Nanobody design against a chemoreceptor zinc-binding domain protein

The target is a chemoreceptor zinc-binding domain-containing protein from a Bryobacteraceae bacterium, and the sequence used here may be a single domain of it. The site is a mostly helical surface, with some loop residues, where hydrophobic side chains lie among charged ones.

Target sequence: MDAKVMAKRSELVSMVRRAISSHIRWRAYAQGLVAGVPVTEDKLPVAHTECRFGKWYFGEGMSAFGHLQIFKDIQGPHETLHAVYAQIHELVSRQRLAEAEAKLAQLTAISRTLIEQLELLEAEVGSR

Starting nanobody (VHH): QVQLVESGGGLVQVGGSLRLSCVVSGSFSPFDILGWYRQAPGKRREMVADIFDDGMTIYAGSVKGRFTISRDNAKKTSYLQMNNVKPEDTGVYYCRLLARREYWGQGTQVTVSS

Residues are numbered sequentially along each chain, not by an antibody scheme. Every structure here, and every gain, loss or lack of change, is estimated by computation rather than measured.

In the starting model, the binder's CDR2 forms salt bridges to target R25 and lies against target A28, Y29, G32, V37 and K43. CDR3 touches target I20 and I24, hydrogen bonds to Q31 and pairs with E119 and E122. Each mutant is made from, and compared with, the working design, meaning the best sequence so far.

F31Y adds a hydroxyl to a CDR1 phenylalanine that has no consistent contact with the target. The mutant comes out behind in the prediction and is dropped. It cannot be placed reliably on the target, so contacts do not explain the loss.

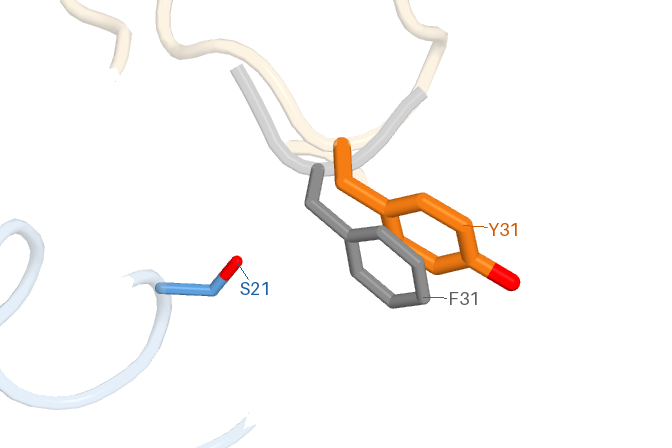
F31Y near target S21, with the old side chain in gray, the new one in orange and the target residue in blue. Only one of the repeated predictions is pictured each time, with dashes for its possible hydrogen bonds; the text goes by what most predictions agree on, which may be fewer bonds.

I33V shortens a CDR1 side chain that rests against target R25. This mutant is expected to be a weaker binder, and I33 stays. No dependable binding geometry emerges, but the starting interface may need the extra reach of isoleucine.

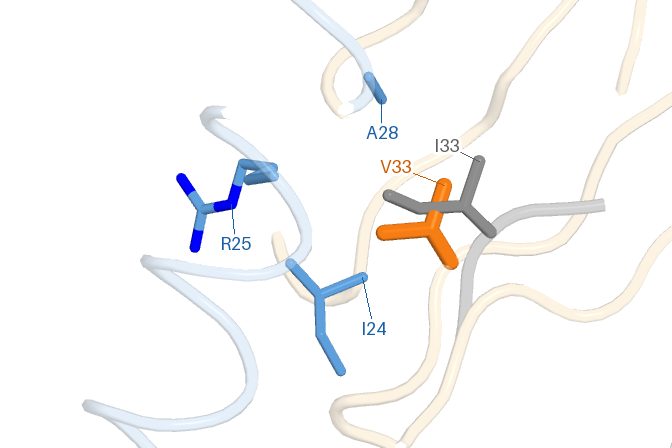
I33V with target I24, R25 and A28.

In CDR3, R101L puts leucine in place of an arginine that forms a salt bridge with target E119. The edit is predicted to destabilize the complex and is not kept. The binder's placement becomes uncertain, plausibly because leucine gives up the charge pair without supplying a useful substitute.

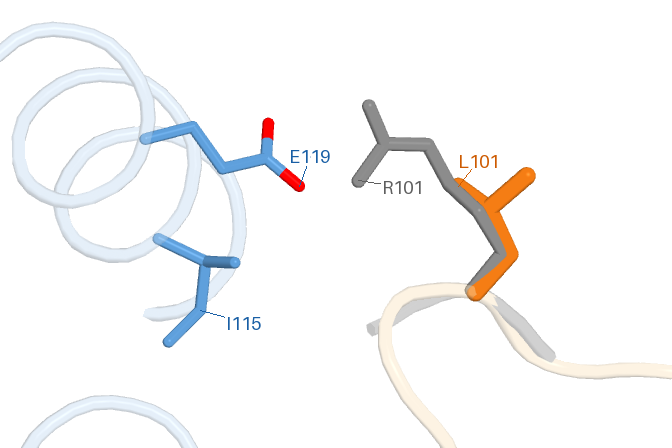
R101L, laid onto the earlier design's pose, with target I115 and E119.

F52Y/R101Y changes both the CDR2 ring lying on target R25, A28 and Y29 and the CDR3 arginine paired with target E119. The mutant comes out ahead in the prediction and becomes the working design. Y52 keeps the same neighbours, while Y101 lies against target R112. Binder F31, I33 and M47 gain contacts with target S21, I24 and V37, respectively. Binder R100 loses target I20 and E122, but also escapes the like charge of target R17. Broader packing and less repulsion may explain the gain, which cannot be assigned to either edit alone.

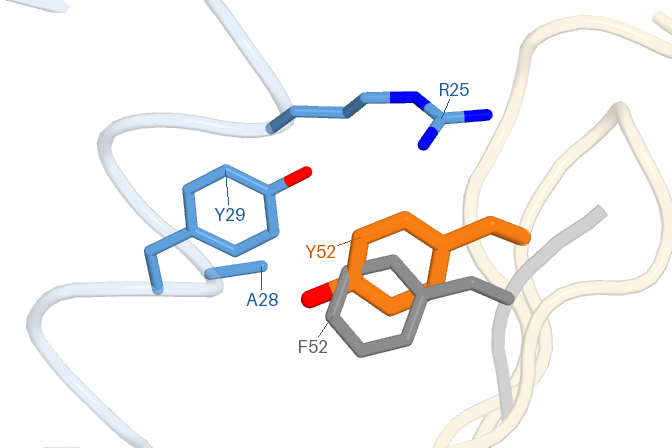
F52Y with target R25, A28 and Y29.

Y52F/E102D removes the hydroxyl from the ring on target R25, A28 and Y29, and shortens a CDR3 glutamate that hydrogen bonds to target Q31. A weaker binder is expected, so neither edit is kept. F52 touches the same residues, and D102 holds Q31 while adding a salt bridge to target R27, but binder I58 loses target V37. The cause is unclear, though the result shows that an added salt bridge does not guarantee a better prediction.

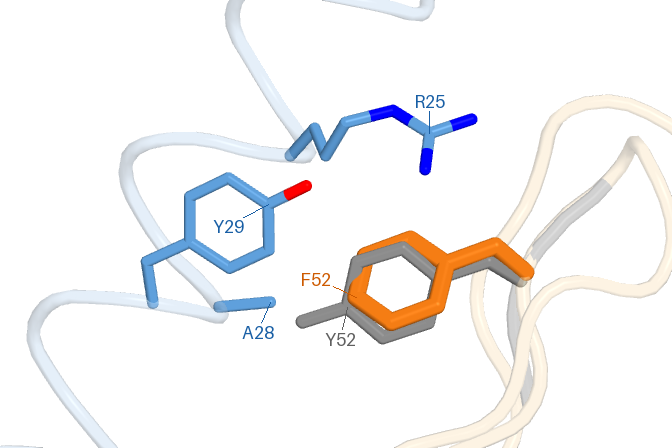
Y52F with target R25, A28 and Y29.

R100Y/Y101D alters adjacent CDR3 residues. Binder R100 lies along target R112, I115 and E116, forms salt bridges with E116 and E119, and has a backbone hydrogen bond to R27, while binder Y101 rests on target R112. Together the edits are predicted to destabilize the complex greatly, and both are dropped. There is no trustworthy model of the new contacts. Removing a positive charge and adding a negative one near the target's glutamates is a likely cause, although the edits are not separated.

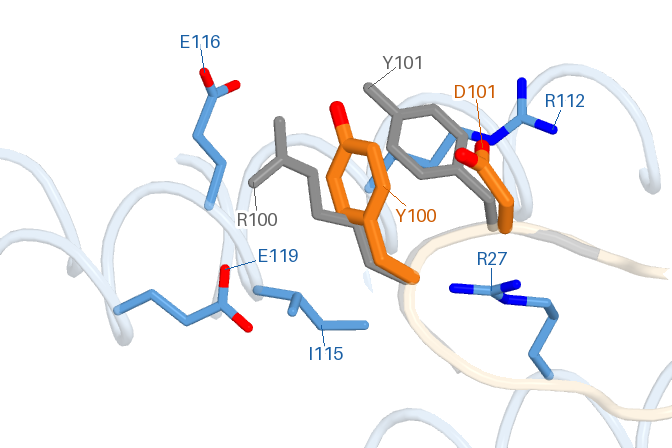
R100Y/Y101D with target R27, R112, I115, E116 and E119.

F28I replaces a CDR1 ring that makes no lasting contact with the target. In the prediction the mutant falls behind, so F28 stays. Isoleucine does not engage the target either, leaving the loss unexplained by contacts. The ring may help support the shape of the loop.

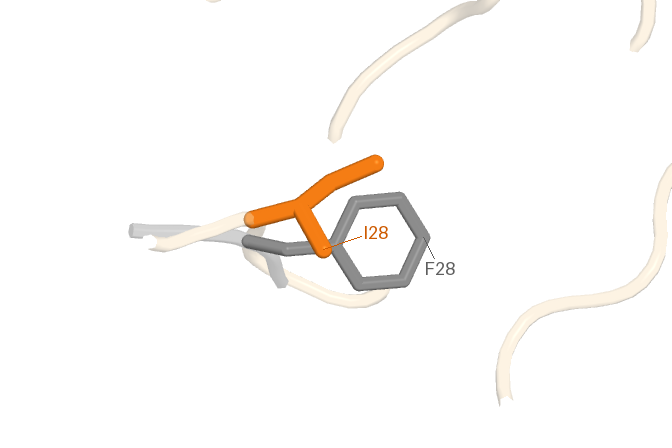
F28I, with no target residue close enough to be drawn.

A99Y puts a large aromatic side chain on a CDR3 position where alanine only grazes target I24 and R27. The mutant is expected to be a stronger binder and becomes the working design. Y99 packs against target I20, I24, I115 and E119, and hydrogen bonds to E119. Elsewhere, binder M56 gains target K43, binder I58 loses target V37, and binder R100 loses its salt bridge to target E116. Tyrosine probably outweighs these losses by covering a hydrophobic patch that alanine cannot fill while meeting the carboxylate at its edge.

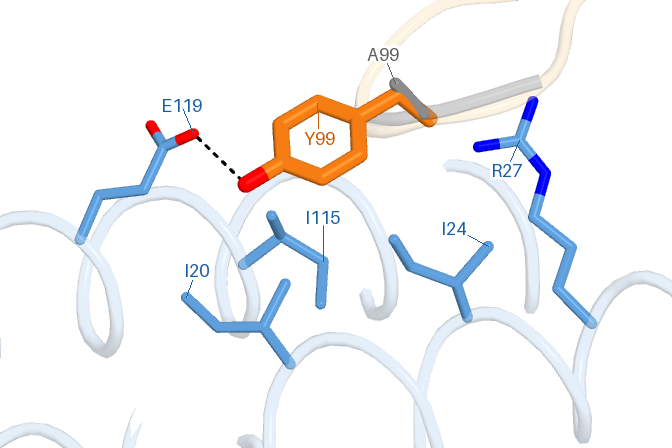
A99Y with target I20, I24, R27, I115 and E119.

Y99S keeps a hydroxyl but removes the ring that contacts target I20, I24, I115 and E119. It is predicted to destabilize the complex, and the working design is unchanged. Serine only brushes target I24 and R27, and binder M47 and M56 lose target V37 and K43. A hydroxyl on so short a side chain apparently cannot stand in for tyrosine.

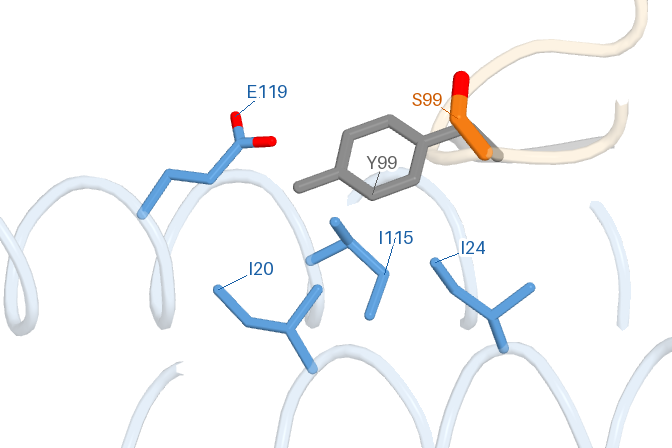
Y99S with target I20, I24, I115 and E119.

I33V is now made in a design where binder I33 touches both target I24 and R25. The mutant comes out about level in the prediction, and isoleucine is retained. Valine keeps I24 and lets go of R25. Since the same edit sets the starting design back, the contacts gained in between may make the missing methyl group easier to spare.

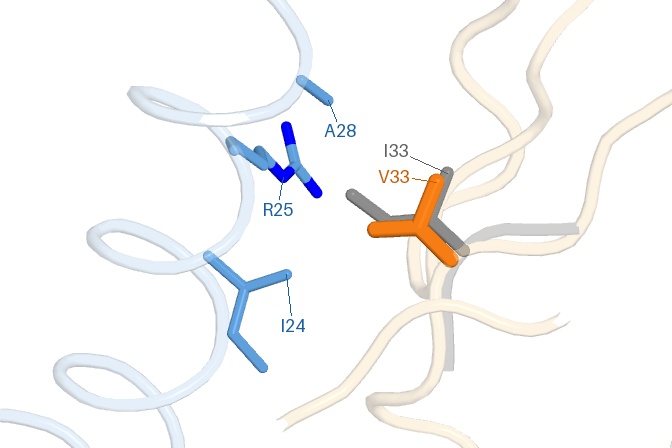
I33V with target I24, R25 and A28.

Y99F removes only the hydroxyl from the tyrosine that covers target I20, I24 and I115 and hydrogen bonds to E119. The result is expected to be a weaker binder, so Y99 stays. Phenylalanine still lies on I20 and I24 but loses I115 and E119. This suggests that the hydroxyl contributes, both through its hydrogen bond and perhaps by positioning the ring.

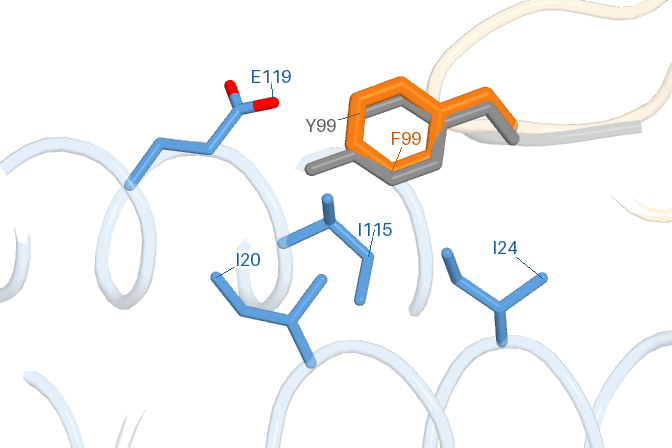
Y99F with target I20, I24, I115 and E119.

Y101P puts proline in place of the CDR3 ring resting on target R112. The prediction puts this mutant far behind, and it is discarded. It has no reliable bound arrangement. Proline removes the ring, restricts the backbone and lacks an amide hydrogen, so it may also distort the loop that presents binder Y99 and R100.

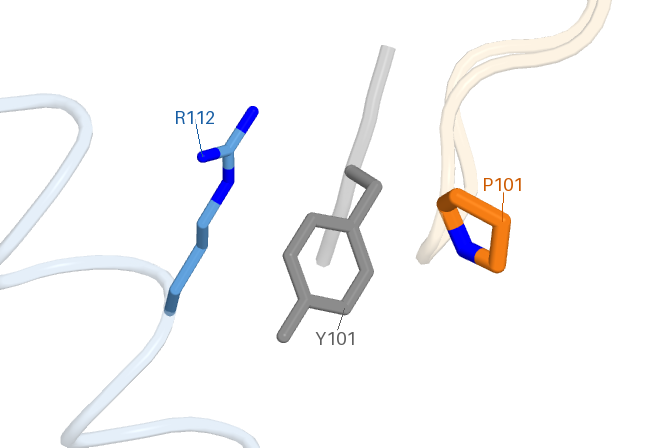
Y101P with target R112.

Y99D brings a short acidic side chain to the position that contacts target I20, I24, I115 and E119. The edit is predicted to destabilize the complex and is left out. Aspartate scarcely reaches target I24 and R27. Binder E102 gains a salt bridge to target R27, while binder M56 loses target K43. As with alanine and serine, the likely problem is an uncovered hydrophobic patch, and a negative charge near target E119 may add to it.

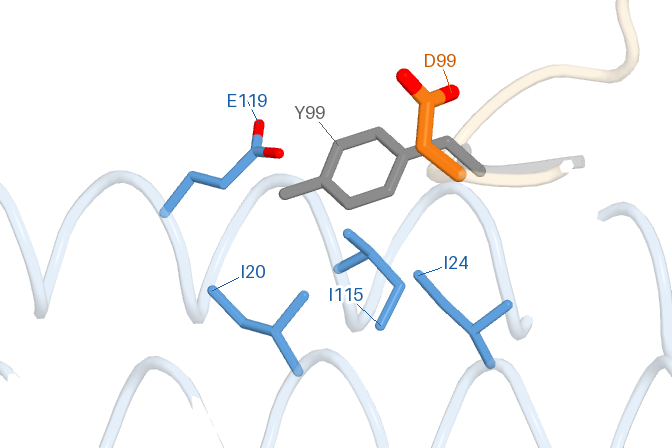
Y99D with target I20, I24, I115 and E119.

Y52L/Y59M replaces two CDR2 tyrosines, the first lying on target R25, A28 and Y29 and the second just skimming target V37. A much weaker binder is expected, and both tyrosines stay. The mutant's position on the target is uncertain. Leucine may fit poorly where a flat ring sits, but the edit at binder position 59 could also be responsible.

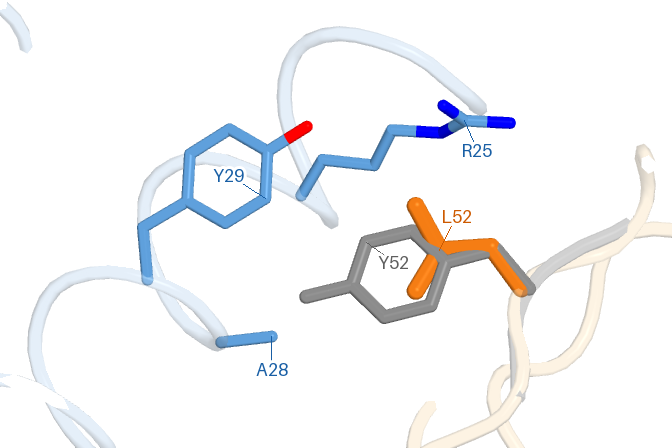
Y52L, laid onto the earlier design's pose, with target R25, A28 and Y29.

D54N turns a CDR2 aspartate, salt-bridged to target R25, into a neutral amide. This single edit is predicted to destabilize the complex severely, so D54 is retained. No credible bound model results. Because asparagine is nearly the same size, the negative charge facing R25 is probably what matters, even with binder D53 still next door.

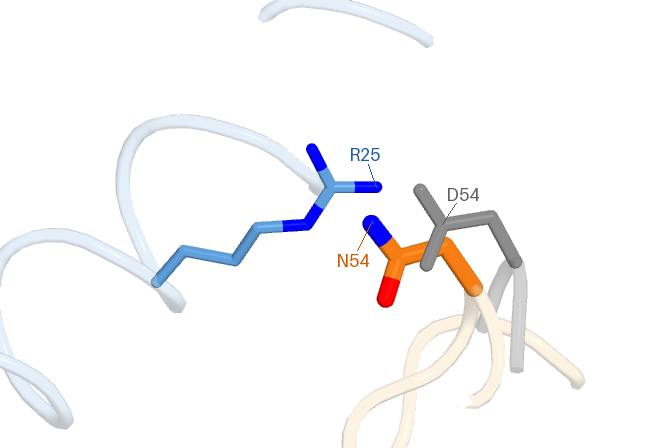
D54N with target R25.

F31L swaps the CDR1 ring, which now lies against target R17 and S21, for a smaller aliphatic side chain. The edit is predicted to stabilize the complex and joins the working design. L31 contacts target I20 instead, on the patch that binder Y99 also covers. A compact nonpolar side chain may simply find a better partner there. That would fit the setback with the larger, more polar tyrosine, although that edit is made in the starting design.

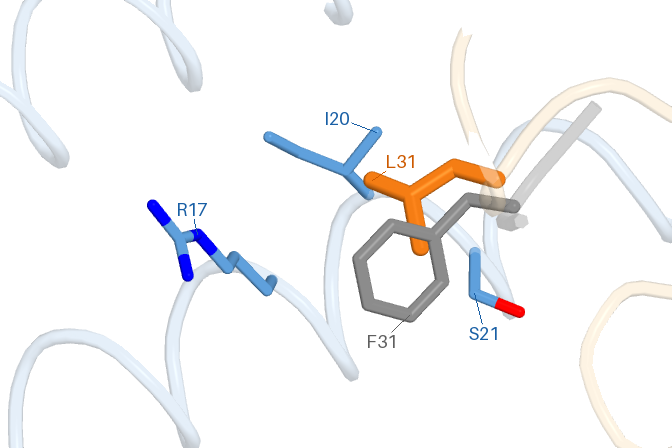
F31L with target R17, I20 and S21.

The best design overall carries F31L/F52Y/A99Y/R101Y. It comes out far ahead of the start in the prediction, and its modelled interface is moderately confident.

Final sequence: QVQLVESGGGLVQVGGSLRLSCVVSGSFSPLDILGWYRQAPGKRREMVADIYDDGMTIYAGSVKGRFTISRDNAKKTSYLQMNNVKPEDTGVYYCRLLYRYEYWGQGTQVTVSS

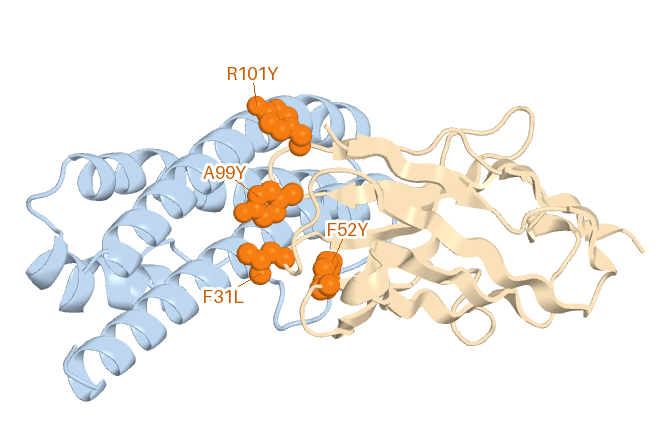
The final complex, with the target in pale blue, the binder in pale orange and the side chains that differ from the start as orange spheres.

Against this target, the predictions favor a binder that covers the hydrophobic patch and matches the charges around it. The clearest preferences are an acidic side chain at binder position 54, facing target R25, and tyrosine at binder position 99, whose ring covers target I20, I24 and I115 while its hydroxyl reaches E119. Leucine is favored at binder position 31, beside target I20. Support for binder Y52 on target R25 and Y29, binder R100 paired with target E119, and binder Y101 on target R112 comes largely from combined edits and is less certain. Binder position 33 tolerates valine only in the later design tested.

The predictions disfavor neutralizing binder D54, shrinking Y99 or removing its hydroxyl, placing proline at 101, and making the 100–101 pair acidic. They also favor keeping the CDR2 tyrosines together, and keeping binder F28 even though it has no consistent contact with the target.